Client: The target is a flavodoxin from Bacteroidota: MDTAIIYATKHGCTEKCSQTLANELPANTQLFNLETSDIINIDNYEVIILGGSIHAGMVNKTLKKYIEKNLALLSDKKIGLFLCCMEENDKAIEQFNNAFPEKLRNRATAKGFFGGEFNFEKMNFIEKAIIKKIAHIEDSMSKINYQNIKTFATEMIK

The starting design is a 90-residue minibinder: GVEDMSLEEVMERMRRIDSDLFYFVLQSLLYALREGRPDALDALAEELEENGDDADEEDREFAELMMAAIRYLKRMSSGDAIEILEEYLR

This is the structural model for those sequences.
Amino acid sequence: MDTAIIYATKHGCTEKCSQTLANELPANTQLFNLETSDIINIDNYEVIILGGSIHAGMVNKTLKKYIEKNLALLSDKKIGLFLCCMEENDKAIEQFNNAFPEKLRNRATAKGFFGGEFNFEKMNFIEKAIIKKIAHIEDSMSKINYQNIKTFATEMIK
Amino acid sequence: GVEDMSLEEVMERMRRIDSDLFYFVLQSLLYALREGRPDALDALAEELEENGDDADEEDREFAELMMAAIRYLKRMSSGDAIEILEEYLR
């Protein structure tokens, strides 16, 4: 069963989560970073996993545009959807619902929240200012939920 | 100077310097405004002005443009600012 993980990342958290997820899936799972990858031939894969991160309440614009452009092709696939975000509970669900179209959400085999991280050492002063003043996060932190990644992988394999 | 630039010129210059950072900034401002926190924009501008002594010239230019954009958006209602930001983010 050919699987592709298609993700968008700015500072590497979603990439780290995608790599971790791939380690829990069949060894032939392919990873595609939308920021750097060439054209992805969706027809080559039976299973498509889409992942992004939340920045200031919104999912990666690159991921959102990719889904909109390819919605018809994606609708014929076995779909997994995941989000890297710091919010929990109702806010996380709201962000997920805003990130992925209802057509995919309603038929997804797995939906997951993988947590997130901020690494200030990888940010310029502008990015740090935004995180501190808009998101109210004063220090680097990691809340990646590795158990949720494993659970998601188990659901996708079934 | 930056004081002579329209909001549209400020936005386009920011996008040309660093497109990814530009969209992150706009998303951030929109998020704060949608949460009913327009004062967060002021706090952000103050943080930018007070920090960046060690930043390179390009980052300082971007920050100046960002502060100018915030000043424009603060001169209008939050509703008007939201509409403008949404248009750029479409």
């Amino acid at each position: 069963m050919d699987t592709a993980i298609i993700y968008a990342t700015k500072h590497g958290c979603t990439e780290k989560c995608s790599q971790t997820l791939a380690n829990e899936l069949p060894a032939n799972t392919q990873l595609f970073n939308l920021e750097t990858s060439d054209i992805i031939n969706i027809d080559n894969y039976e299973v498509i996993i889409l992942g992004g991160s939340i920045h200031a309440g919104m999912v990666n614009k690159t991921l959102k545009k990719y889904i909109e452009k390819n919605l018809a092709l994606l609708s014929d696939k076995k779909i997994g959807l995941f989000l890297c975000c710091m919010e929990e509970n109702d806010k996380a669900i709201e962000q997920f619902n805003n990130a992925f179209p209802e057509k995919l959400r309603n038929r997804a085999t797995a939906k997951g929240f993988f947590g997130g991280e901020f690494n200030f050492e990888k940010m310029n002063f502008i990015e740090k200012a935004i995180i501190k003043k808009i998101a109210h996060i004063e220090d680097s932190m990691s809340k990646i939920n590795y158990q949720n990644i494993k659970t998601f992988a188990t659901e996708m394999i079934k | 100077g930056v004081e002579d630039m329209s909001l549209e010129e400020v936005m386009e210059r920011m996008r040309r310097i660093d497109s990814d950072l530009f969209y992150f900034v706009l998303q951030s401002l929109l998020y704060a405004l949608r949460e009913g926190r327009p004062d967060a924009l002021d706090a952000l501008a103050e943080e930018l002005e007070e920090n960046g002594d060690d930043a390179d010239e390009e980052d300082r230019e971007f920050a100046e443009l960002m502060m100018a954009a915030i000043r424009y958006l603060k001169r209008m209602s939050s509703g008007d600012a939201i509409e403008i930001l949404e248009e750029y983010l479409r």

Where do they meet?

Consultant: Binder helices 2, 3 and 4 gather around a target helix carrying the hydrophobic F125, I126, A129, I130 and I134. Helix 2 also reaches the target's H55 to M58. All structures and changes in binding here are predicted, not measured.

Client: Each step alters the parent sequence, the best binder so far. Which way does F24→L/Q27→E shift predicted affinity?

Consultant: Neither way; it is likely about unchanged. On helix 2, the smaller L24 keeps the target's I130 but gives up H55 and E127, while E27 lies against M58 as glutamine did. Binder E47 gains a salt bridge to target K132, which may offset the loss. The parent stays.

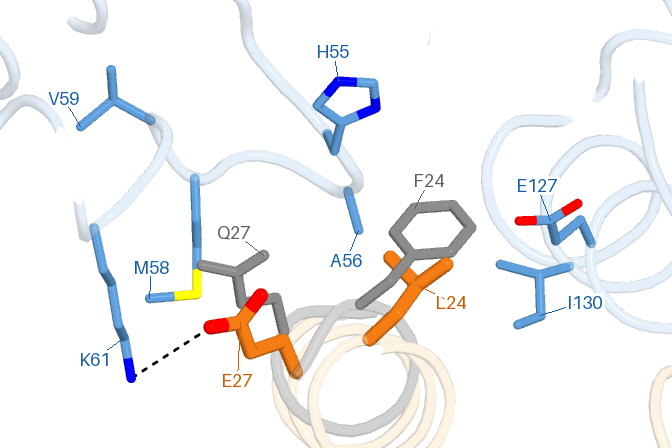
F24→L/Q27→E near target H55, M58, E127 and I130, with old side chains gray, new ones orange and target residues blue. Each close-up shows one of several predicted models, with close polar atoms joined by dashes; the description keeps to bonds found in a majority of the models.

Client: Is L21→Q/F24→W expected to enhance or reduce affinity?

Consultant: Enhance it, so both replacements carry forward. W24 keeps phenylalanine's contacts and extends to the target's K10 and I131. Q21, also on helix 2, stays against target I126 and trades packing on E127 for a hydrogen bond to N124. A broader ring and a polar group beside a polar partner both make sense, though either could be responsible.

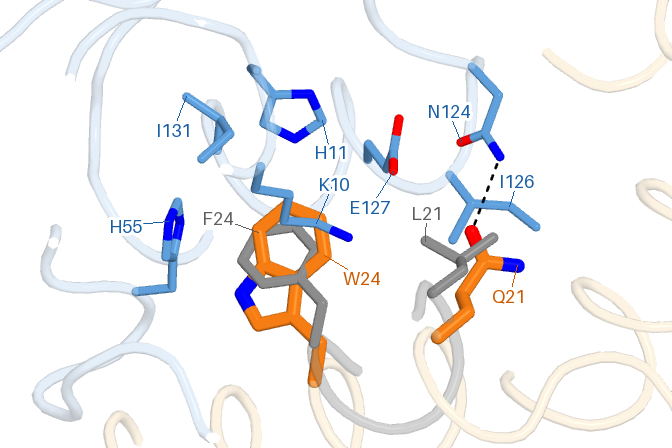
L21→Q/F24→W among target K10, H11, H55, N124, I126, E127 and I131.

Client: If Q21→T/A43→E were the only difference from the parent, would predicted binding stay the same?

Consultant: No, it would increase, and this becomes the parent sequence. T21 preserves glutamine's contacts with target N124 and I126. E43, on helix 3, only grazes target K133, which alanine packed against, although its charge suits that lysine. Binder W24 gains a backbone hydrogen bond to H55, and V25 meets I130, so the benefit may be indirect.

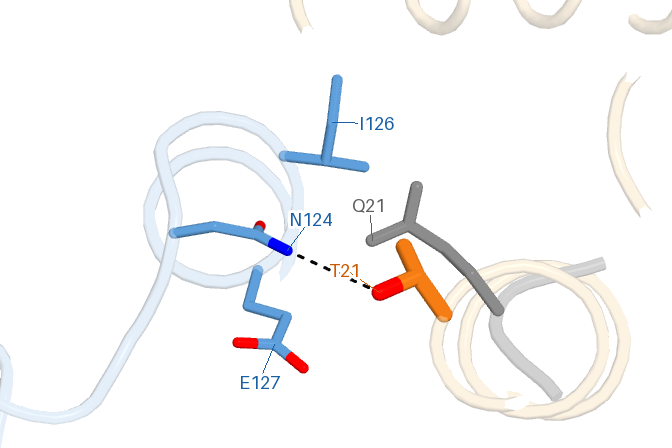
Q21→T beside target N124, I126 and E127.

Client: Would swapping the parent for W24→F/Q27→R improve our hit?

Consultant: No, it is a predicted setback, and we keep the parent. F24 loses the target's K10, H11 and I131, along with the backbone hydrogen bond to H55. R27 holds M58 but leaves H55, and the binder's S28 loses its hydrogen bond there too. A looser fit around that histidine is a plausible cause, but I cannot pin it on one replacement.

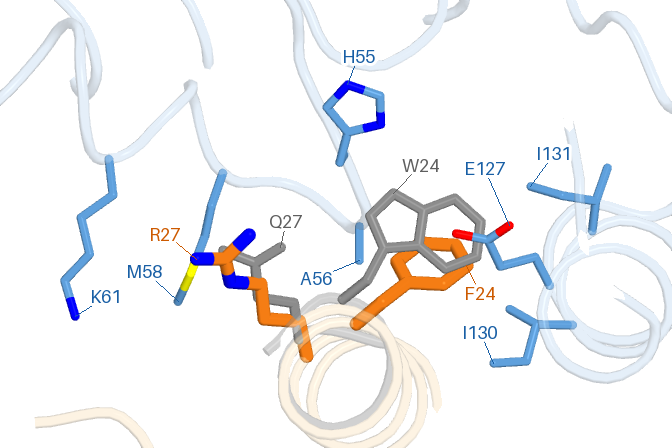
W24→F/Q27→R with target H55, M58, E127, I130 and I131.

Client: Is Y23→H/Y31→V an upgrade for binding?

Consultant: No, a predicted downgrade, so neither is kept. Both sit on helix 2. H23 lies more firmly against target K61, but V31 seems too short to reach A56, where the tyrosine ring rested. Binder T21 and W24 also lose their hydrogen bonds to N124 and H55.

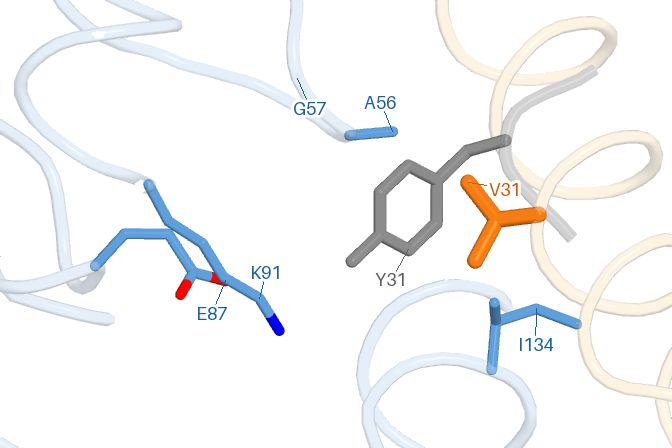
Y31→V near target A56, G57 and I134.

Client: Is complex formation favoured or disfavoured by D18→R/G52→S?

Consultant: Disfavoured in the prediction, and the parent stands. Both are in binder loops. Position 18 only brushes target N124 with either charge, and S52 gains packing on F125, so the local contacts explain little. Those same hydrogen bonds from T21 and W24 disappear, perhaps because the altered loops shift the helices.

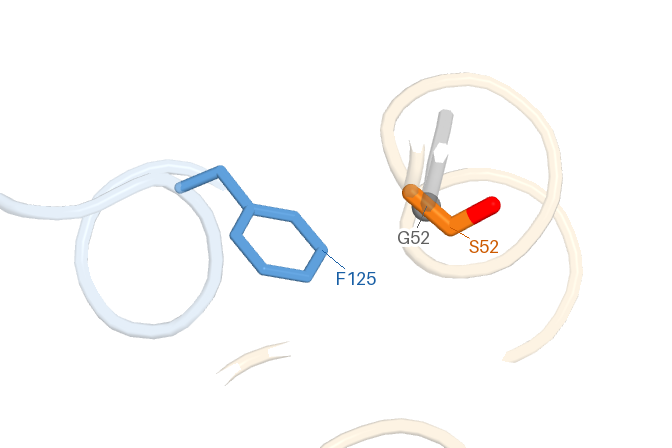
G52→S next to target F125.

Client: In which direction does V25→L/S28→N move affinity?

Consultant: Downward; it likely drops, so both are discarded. L25 meets target I130 just as valine did. N28 adds contact with A56 and I134 but loses serine's hydrogen bond to H55, and binder W24 and Q27 also lose interactions with that histidine. This part of helix 2 may have little room for longer side chains.

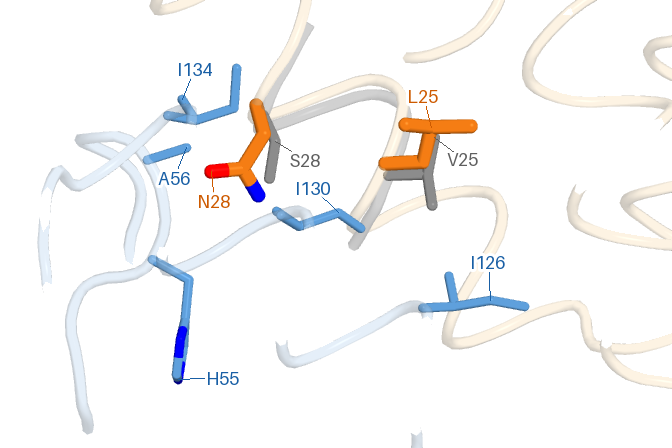
V25→L/S28→N facing target H55, A56, I126, I130 and I134.

Client: Should we expect A32→L/E61→R to raise or lower affinity?

Consultant: Raise it, giving a new parent. The replaced residues hardly show why: L32 on helix 2 skims target I134 as alanine did, and position 61 on helix 4 has no lasting target contact before or after. Elsewhere, binder Y31 gains I134 and E43 forms a salt bridge with K133, which may account for it. The hydrogen bonds from T21 to N124 and from W24's backbone to H55 vanish here too, so they appear dispensable.

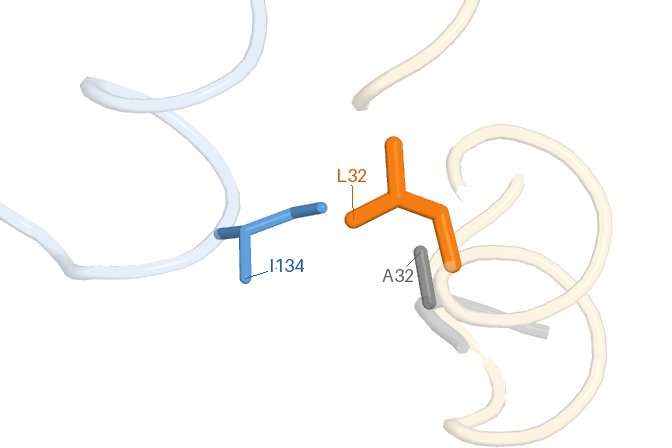
A32→L beside target I134.

Client: With only E43→R/A63→E changed, would binding hold steady?

Consultant: No, it is predicted to fall sharply, and the parent remains. R43 turns the salt bridge with target K133 into a meeting of positive charges. On helix 4, A63 sat against the target's F125 and I126; glutamate loses I126 and brings a charge to a hydrophobic surface. Binder R37 also loses its hydrogen bond to the K133 backbone. Either replacement could be costly.

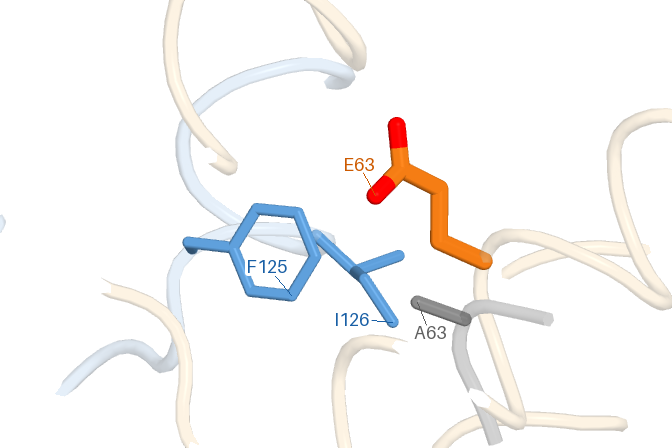
A63→E against target F125 and I126.

Client: Would the F62→M/A63→W variant give us a better hit?

Consultant: No, the prediction is a setback, so we leave it. M62 keeps phenylalanine's contact with target I126. W63, like glutamate before it, touches F125 but loses I126, and R37's bond to the K133 backbone goes again. Since a charged and an aromatic residue behave alike, I suspect position 63 needs to be small, though neither replacement comes alone.

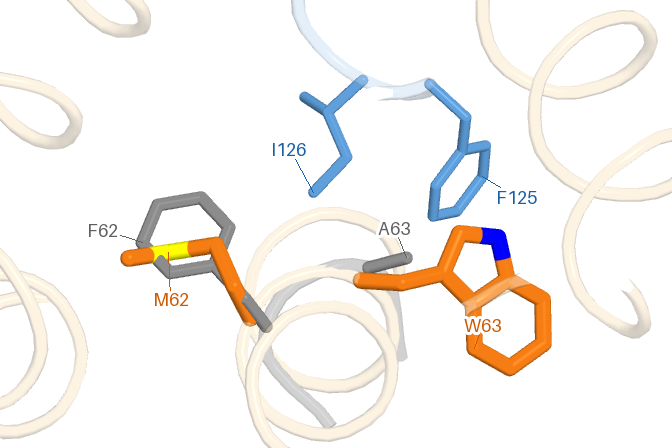
F62→M/A63→W with target F125 and I126.

Client: Does Q27→W/L89→E upgrade the parent?

Consultant: No, it is a modelled downgrade and is dropped. W27 keeps target M58 and extends to K61. On helix 5, L89 made a backbone hydrogen bond with that lysine, whereas E89 scarcely reaches it despite the complementary charge. The bulky ring may displace that end of the binder, or the leucine may have helped hold it in place.

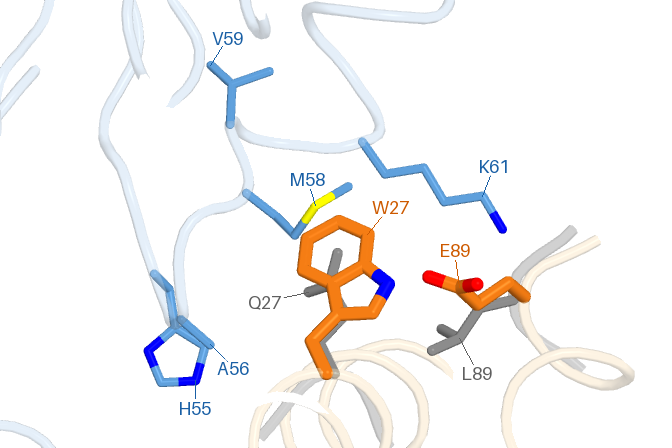
Q27→W/L89→E near target H55, M58 and K61.

Client: Does Q27→L/Y31→F favour or disfavour the complex?

Consultant: Neither; predicted formation is essentially unaffected, and the parent stays. L27 adds target A56 to its contact with M58, to no evident benefit. F31 covers A56 and I134 just as tyrosine does, suggesting that the ring does the packing and the hydroxyl is optional.

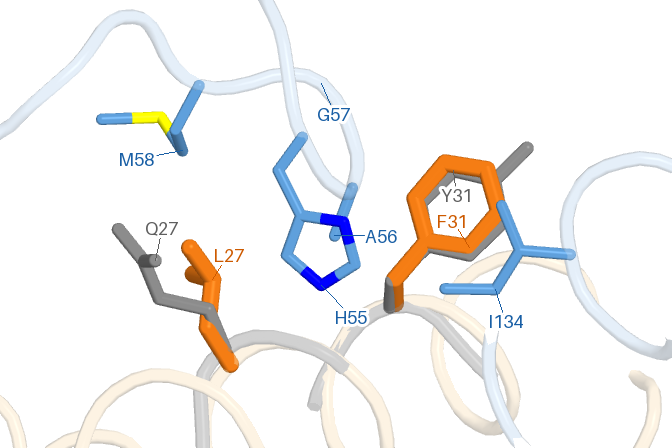
Q27→L/Y31→F alongside target A56, M58 and I134.

Client: Where does W24→F/E43→A send affinity?

Consultant: In neither direction; it likely stays about level, so the parent is retained. This time F24 reaches all of tryptophan's packing partners, so the earlier setback with phenylalanine may reflect its pairing with R27 or the different parent. A43 forfeits the salt bridge to target K133, while binder T21 regains N124 and I126, possibly compensating. Losing that bridge can evidently be tolerated.

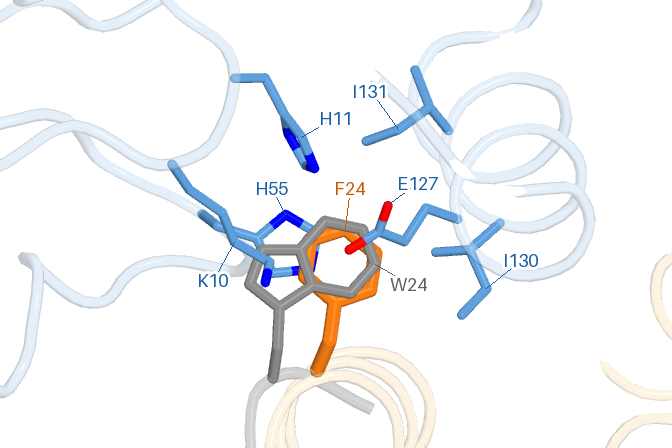
W24→F among target K10, H11, H55, E127, I130 and I131.

Client: Is L48→V/M66→L expected to strengthen or weaken binding?

Consultant: Neither is expected, and the parent carries on. V48 on helix 3 keeps target F125 but loses I126, and L66 on helix 4 leaves I130 and only grazes I126. Meanwhile the salt bridge to K133 passes from binder E43 to E47. The hydrophobic patch seems to tolerate some trimming of the side chains around it.

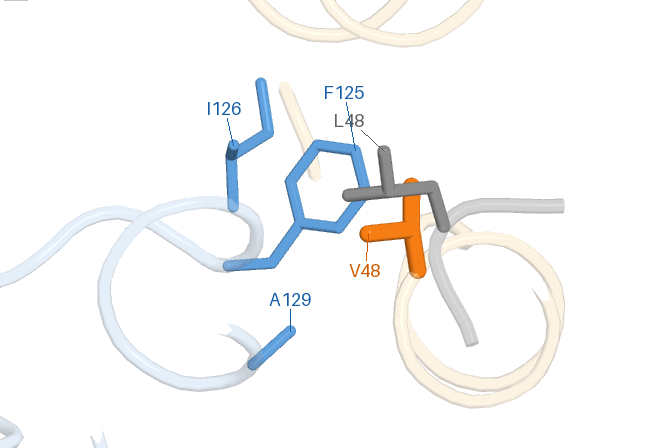
L48→V near target F125, I126 and A129.

Client: If T21→Q/Y31→F were the sole difference, would binding be the same?

Consultant: No, it is predicted to increase, and both are kept. T21 only brushes the target's K10 and E127 in this parent, whereas the longer glutamine hydrogen bonds to N124. F31 retains A56 and I134, and binder L32 now packs against I134. Y31→F was part of a neutral pair earlier, which points toward Q21 without proving it. Threonine featured in an earlier gain, so the preference at 21 may depend on its surroundings.

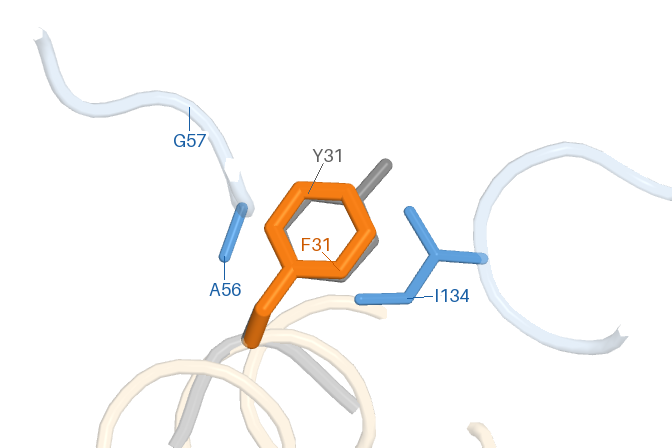
Y31→F beside target A56, G57 and I134.

Client: Which design is best overall?

Consultant: That one, which carries L21→Q/F24→W/Y31→F/A32→L/A43→E/E61→R relative to the start. It is predicted to bind far better, with a confidently modelled interface: GVEDMSLEEVMERMRRIDSDQFYWVLQSLLFLLREGRPDALDELAEELEENGDDADEEDRRFAELMMAAIRYLKRMSSGDAIEILEEYLR

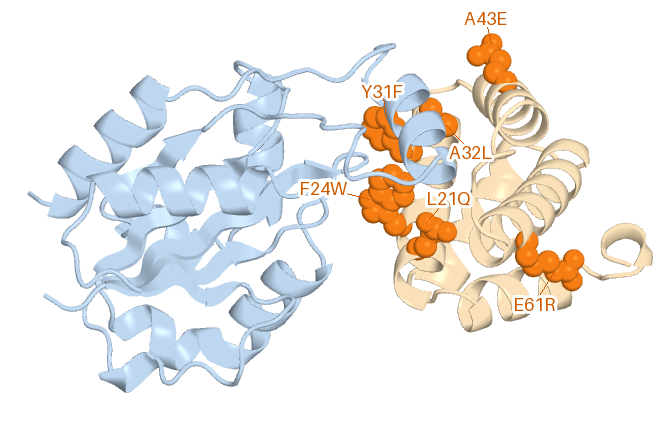
The final complex, with the target pale blue, the binder pale orange and side chains that differ from the start as orange spheres.

Client: So what does this target want from a binder?

Consultant: The predictions favour hydrophobic cover for the target helix, from binder V25, L44, L48, A55, F62, A63 and M66 around F125, I126, A129 and I130. They favour an aromatic ring at 24, spanning the target's K10, H11, H55, I130 and I131, and another at 31 over A56 and I134, with L32 alongside.

Around that core, they favour polar partners: binder Q21 for N124, a small S28 for H55, R37 for H136 and the K133 backbone, and glutamates at 43 and 47 for K133 and K132. No single one of these bonds is shown to be essential.

As every step pairs replacements, the cautions are inferences. Avoid bulk or charge at binder position 63, and positive charge at 43, facing K133. Be wary too of lengthening 25 and 28 together, of arginine or tryptophan at 27, and of losing the ring at 31.